# Designing a minibinder for a Slackia restriction endonuclease

The target is a restriction endonuclease from Slackia, or possibly one domain of it.

Target sequence: MNDISIIAQGDGILGALSNGDERAPSVGMPFPTTIVLHEDIVVAGTTHIADLDRILENVEFPVQASFVRDPDNLHDKWAIKVMLGDRRIGFVPCDVNEVLARLMDGGKMITATVFEKEQLGRWTKLHMEVKLVD

Starting binder sequence: QSYYKIEQIDLGGGLVLVIATDKDGNTYSKIKFQSKGARRKYRRMKRYYRRNSKKMSAKKRSKMKVYLKLIGYAIDFDDDDQ

All structures here are computer models of binder and target together, and all binding outcomes are predictions, not measurements.

## I6F, I19V and D76R

Problem: Are I6F, I19V and D76R likely to strengthen the starting binder's hold?

Solution: Yes, likely, and this candidate becomes the running best. Positions 6 and 76 had no lasting contacts, but F6 now grazes target I4, I7 and A8, and R76 grazes target T33. V19 keeps isoleucine's contact with target G106. As the binder shifts, its I31 reaches target L103 and its Y73 reaches target L132. This added nonpolar contact may help, though no single change can be credited.

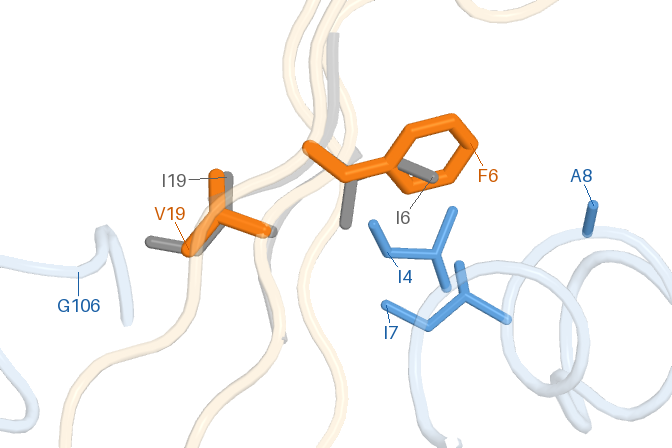
I6F and I19V beside target I4, I7, A8 and G106, with old side chains gray, new ones orange and target residues blue. Only one of the repeated predictions is pictured each time, with dashes for its possible hydrogen bonds; the discussion ignores those that don't recur across predictions.

## L11W

Problem: Is complex formation predicted to be favoured or disfavoured by L11W?

Solution: Neither, so the running best stays. On the first strand, tryptophan covers target R102 and L103 as leucine did. Binder S29 gains a hydrogen bond to the target's G106 backbone, while binder D10 and S62 lose theirs to target R102 and H38. These effects may roughly cancel.

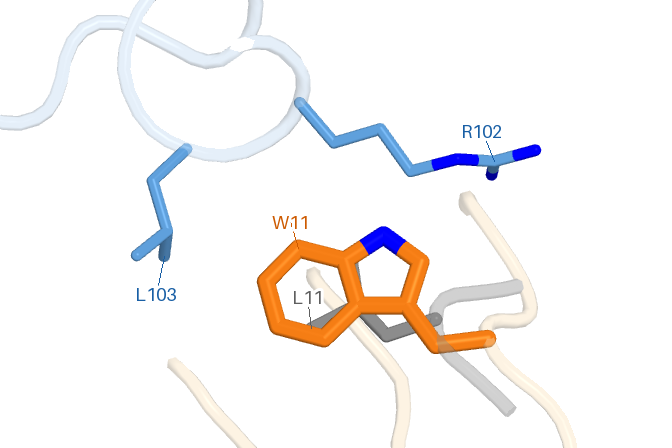
L11W beside target R102 and L103.

## S62A, K69V and Y73F

Problem: Do S62A, K69V and Y73F bring stronger predicted binding than the running best?

Solution: No, it weakens greatly. Each change removes a hydrogen bond from the second helix: S62 to target H38, K69 to the target's V36 backbone, and Y73 to target D134. The replacements offer only nonpolar contact, and the binder docks differently. Those bonds may together have held the helix in place.

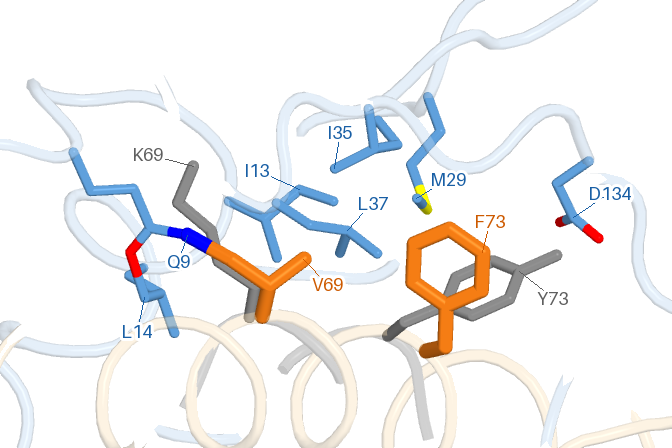
Y73F and K69V, with target I35, L37 and D134 among the residues drawn.

## L70Q and D81E

Problem: Are L70Q and D81E likely to strengthen binding?

Solution: No, they probably weaken it severely. L70, on the second helix, lay against target L37 and L103, whereas D81 had no lasting contact. The candidate cannot be placed reliably, so its contacts are unknown. A polar amide plausibly suits that greasy patch poorly.

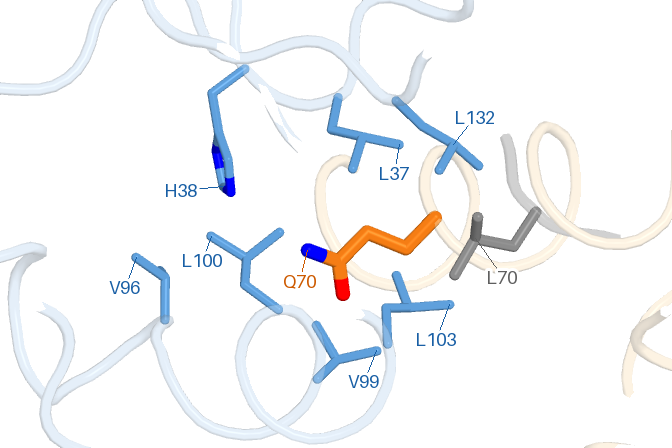
L70Q laid onto the earlier pose, near target L37, V99, L100 and L103.

## Y3N, S29T and K69L

Problem: Do the models favour or disfavour the complex after Y3N, S29T and K69L?

Solution: They disfavour it. Position 3 stays off the interface, and T29 preserves serine's hydrogen bonds to target K108. L69 touches target L37 but cannot replace lysine's bond to the V36 backbone, a possible cause. The binder slides, gaining contact with target P25 and M29, while its I31 leaves target L103 and its Y73 leaves T33 and L132.

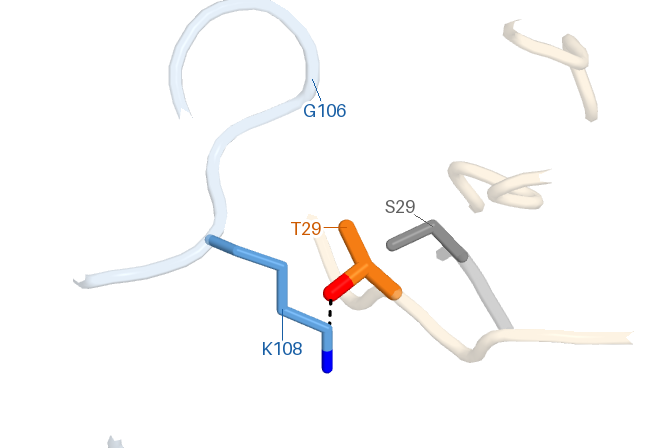
S29T beside target G106 and K108.

## F6M and L17M

Problem: Should F6M and L17M make binding stronger than that of the running best?

Solution: No, predicted binding weakens. M6 gives up the ring's light touch on target I4, I7 and A8. On the second strand, M17 meets target L103, G106 and K108 just as leucine did. The binder adopts a different pose, which these small contact differences do not readily explain.

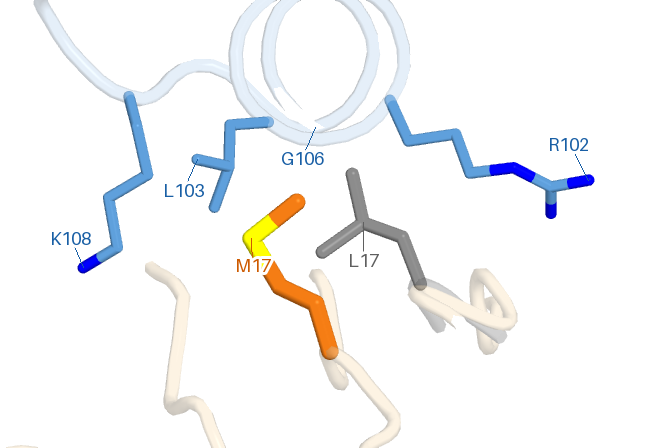
L17M near target R102, L103, G106 and K108.

## Y3Q, I9F and L70F

Problem: Are Y3Q, I9F and L70F likely to tighten binding?

Solution: No, they probably loosen it greatly, and no dependable pose emerges. Y3 had no lasting contact, I9 skimmed target R102, D105 and G106, and L70 rested on target L37 and L103. Phenylalanine is nonpolar too, so the trouble may be a rigid ring's shape at either site.

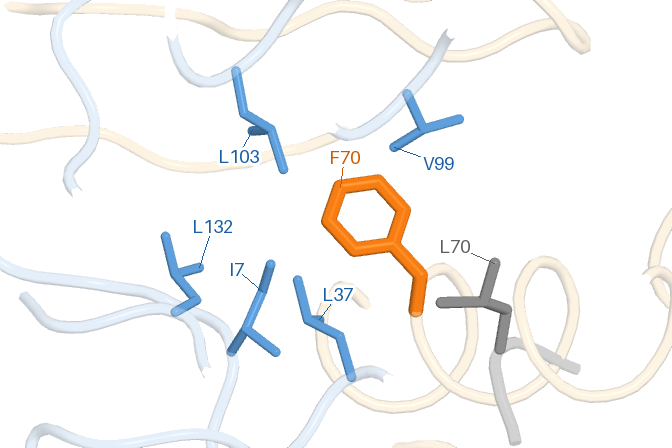
L70F among target I7, L37, V99, L103 and L132.

## S29L and L70V

Problem: Is the modelled complex favoured or disfavoured by S29L and L70V?

Solution: Strongly disfavoured, with the binder's placement left uncertain. On the third strand, leucine lacks the hydroxyl that serine offered target K108. At position 70, valine may be too short to span target L37 and L103. Either or both could be responsible.

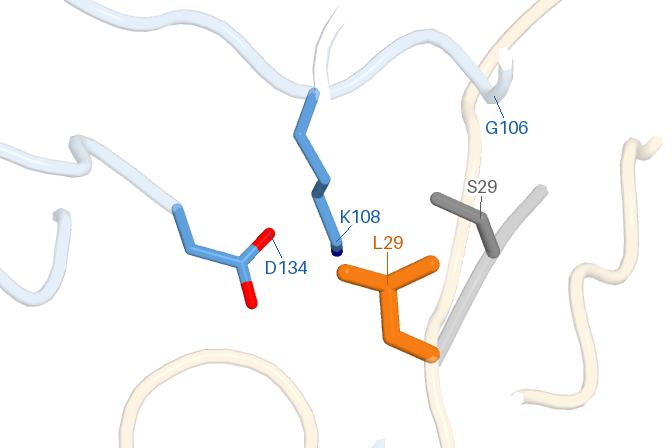
S29L laid onto the earlier pose, near target G106, K108 and D134.

## S29D and Q34S

Problem: Do S29D and Q34S improve on the running best's computed binding?

Solution: No, it falls sharply. D29 forms a salt bridge with target K108, but loses serine's backbone hydrogen bond and sits near the negative target D134. Binder V19 and I31 also pull away from target G106 and L103. Loop position 34 has no lasting contact either way, so repulsion and lost strand contacts seem the likelier causes.

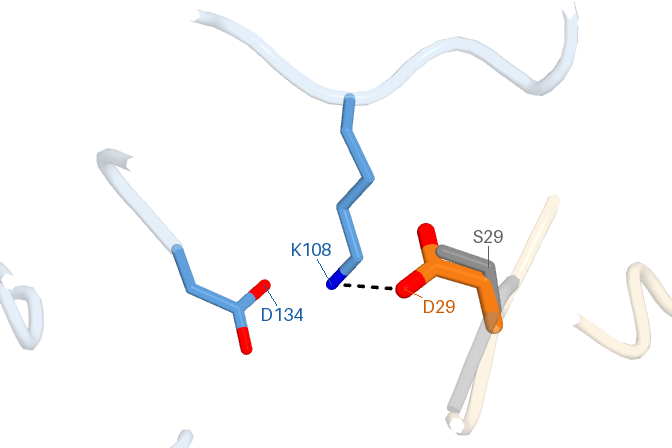
S29D beside target K108 and D134.

## A20I

Problem: Is A20I likely to strengthen binding?

Solution: No, it is probably neutral and is not kept. Alanine on the second strand had no lasting contact, while isoleucine reaches target I13 and L17 as the pose shifts. The contacts do not explain why this nonpolar match brings no gain.

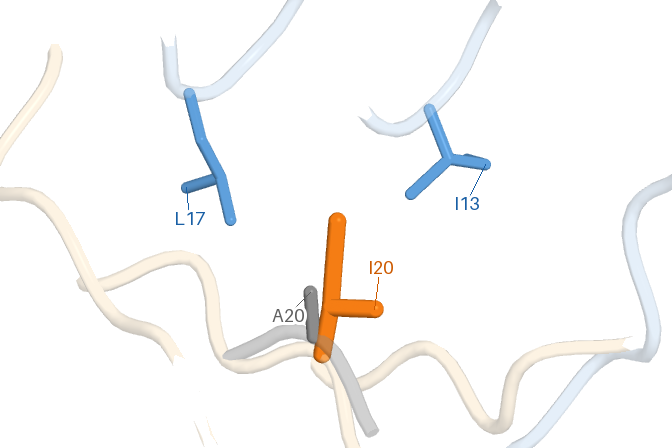
A20I beside target I13 and L17.

## Q8E and L11V

Problem: Is complex formation expected to be favoured or disfavoured by Q8E and L11V?

Solution: Disfavoured. Neither Q8 nor E8 holds a contact. V11 still meets target R102 but loses L103, which both leucine and tryptophan reached. The shorter side chain is a plausible cause, although the added charge may also matter.

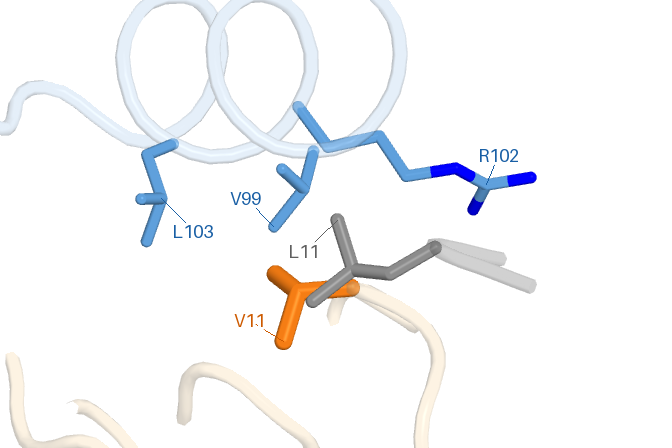
L11V near target V99, R102 and L103.

## V66M and Y73V

Problem: Do V66M and Y73V bring stronger predicted binding than the running best?

Solution: Yes, and this candidate becomes the new running best. On the second helix, M66 keeps valine's contacts with target L37 and H38 and extends to V99 and L100. V73 retains only target I35, giving up T33, L132 and the hydrogen bond to D134, so that bond is dispensable here. Long, flexible methionine may fill the nonpolar patch better, but the smaller residue at 73 could also help the helix settle.

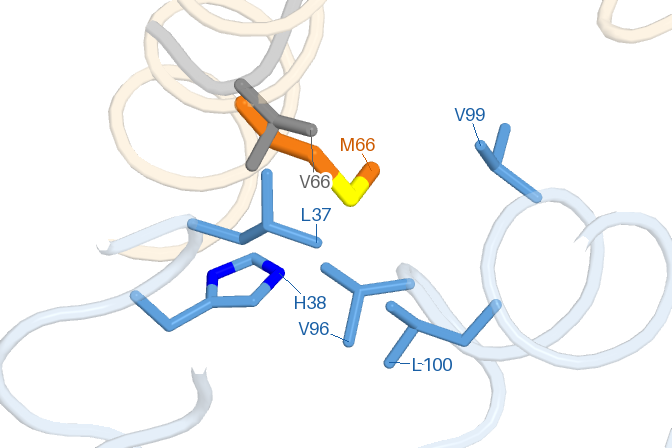
V66M among target L37, H38, V96, V99 and L100.

## F77N

Problem: Is F77N likely to strengthen binding?

Solution: Yes, likely, and it joins the running best. Neither residue at this position on the second helix makes lasting contact with the target. The pose shifts, but the contacts leave the gain unexplained.

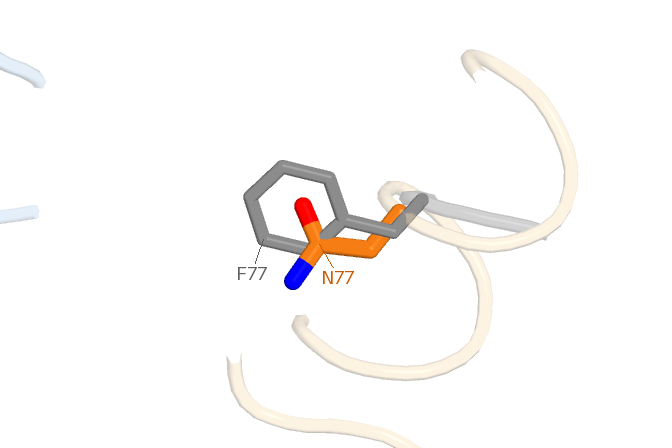
F77N, with no target residue near enough to draw.

## M66V and L70F

Problem: Do the models favour or disfavour the complex after M66V and L70F?

Solution: They strongly disfavour it. V66 only brushes target L37 and H38 and loses methionine's contact with V99. F70 keeps target L37 and adds L132, but the binder docks differently. Shortening one side chain and enlarging the other may spoil the helix's fit.

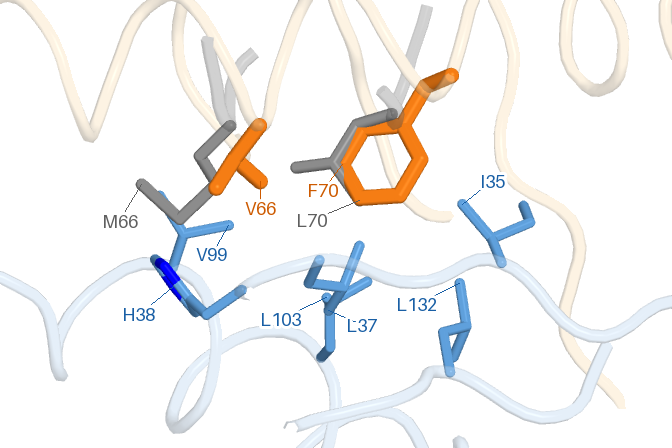
L70F and M66V near target L37, H38, V99 and L132.

## V18Q

Problem: Should V18Q make binding stronger than that of the running best?

Solution: No, predicted binding is about equal, so V18 stays. Valine had no lasting contact, while glutamine grazes target G12 and I13, and binder F6 comes to rest on target L17. These peripheral contacts apparently add little.

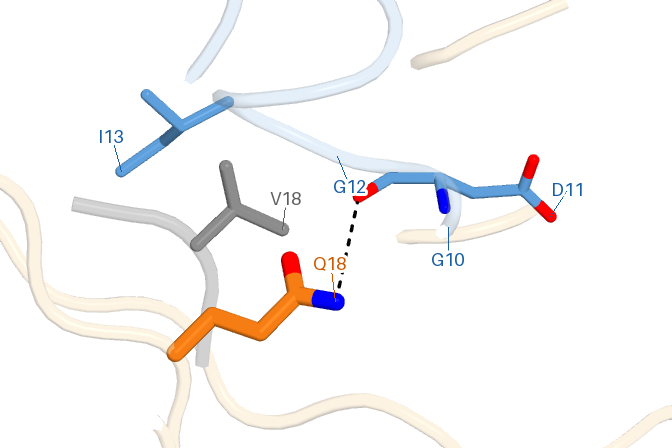
V18Q near target G10, D11, G12 and I13.

## M66W

Problem: Is M66W likely to strengthen binding?

Solution: No, it probably weakens it greatly. Tryptophan meets the same target residues as methionine, L37, H38 and V99, but the binder shifts and its S62 loses the hydrogen bond to H38. The bulky, rigid ring may push the helix out of position.

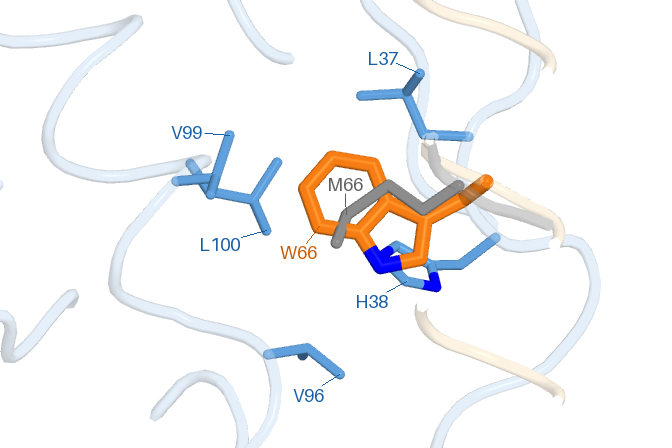
M66W among target L37, H38, V96, V99 and L100.

## K23D, K30Q and A58R

Problem: Is the modelled complex favoured or disfavoured by K23D, K30Q and A58R?

Solution: Neither, and none is kept. Positions 23 and 58 remain off the interface, while position 30 trades a faint contact with target A24 for faint ones with target L14 and L17. These charge changes are probably too peripheral to matter much.

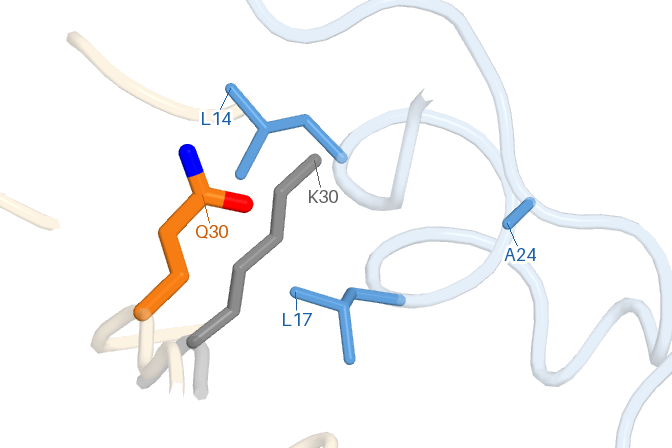
K30Q near target L14, L17 and A24.

## L11F and K63F

Problem: Do L11F and K63F bring stronger predicted binding than the running best?

Solution: No, it weakens. F11 keeps target R102 and L103 and adds V99. F63 also settles on target V99, replacing lysine's light contact with D95, while binder Y67 loses V99. Since tryptophan was tolerated at 11, size there is an unlikely explanation by itself. The new rings may instead crowd out Y67.

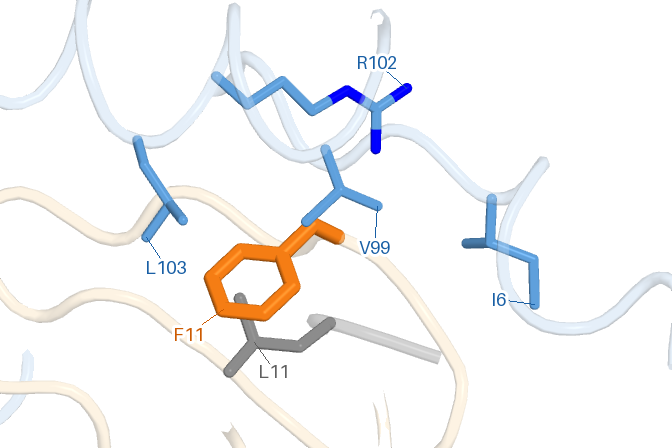
L11F near target I6, V99, R102 and L103.

## The overall best design

The best design carries I6F, I19V, D76R, V66M, Y73V and F77N. It is predicted to bind far better than the start, with a confidently modelled interface.

Final binder sequence: QSYYKFEQIDLGGGLVLVVATDKDGNTYSKIKFQSKGARRKYRRMKRYYRRNSKKMSAKKRSKMKMYLKLIGVAIRNDDDDQ

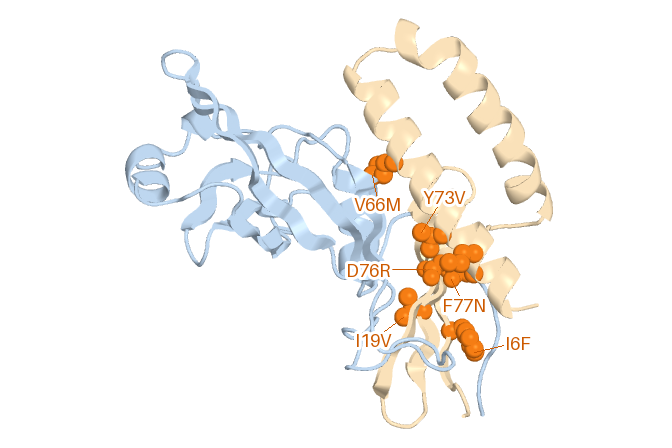
The final complex, with the target pale blue, the binder pale orange and side chains that differ from the start as orange spheres.

## What this target wants from a binder

The predictions favor well-fitted nonpolar side chains over target I35, L37, V99 and L103. On the binder's second helix, that means flexible methionine at 66, tyrosine at 67 and leucine at 70, with valine sufficient at 73. From the strands, L11, L17 and I31 cover target L103, and position 11 appears to need at least leucine's reach.

Polar contacts border this core. Binder S62 and K69 hydrogen-bond to target H38 and the V36 backbone, while the backbones of binder D10 and S29 bond to target R102 and K108. In the final model, binder K65 and R76 also form salt bridges with target E39 and D134.

The predictions argue most directly against tryptophan at 66. They also discourage replacing L70, putting aspartate or leucine at 29, making 69 nonpolar and crowding target V99 with rings, although those changes always came with others. Extra contacts around target I13 and L17 bring no clear predicted benefit.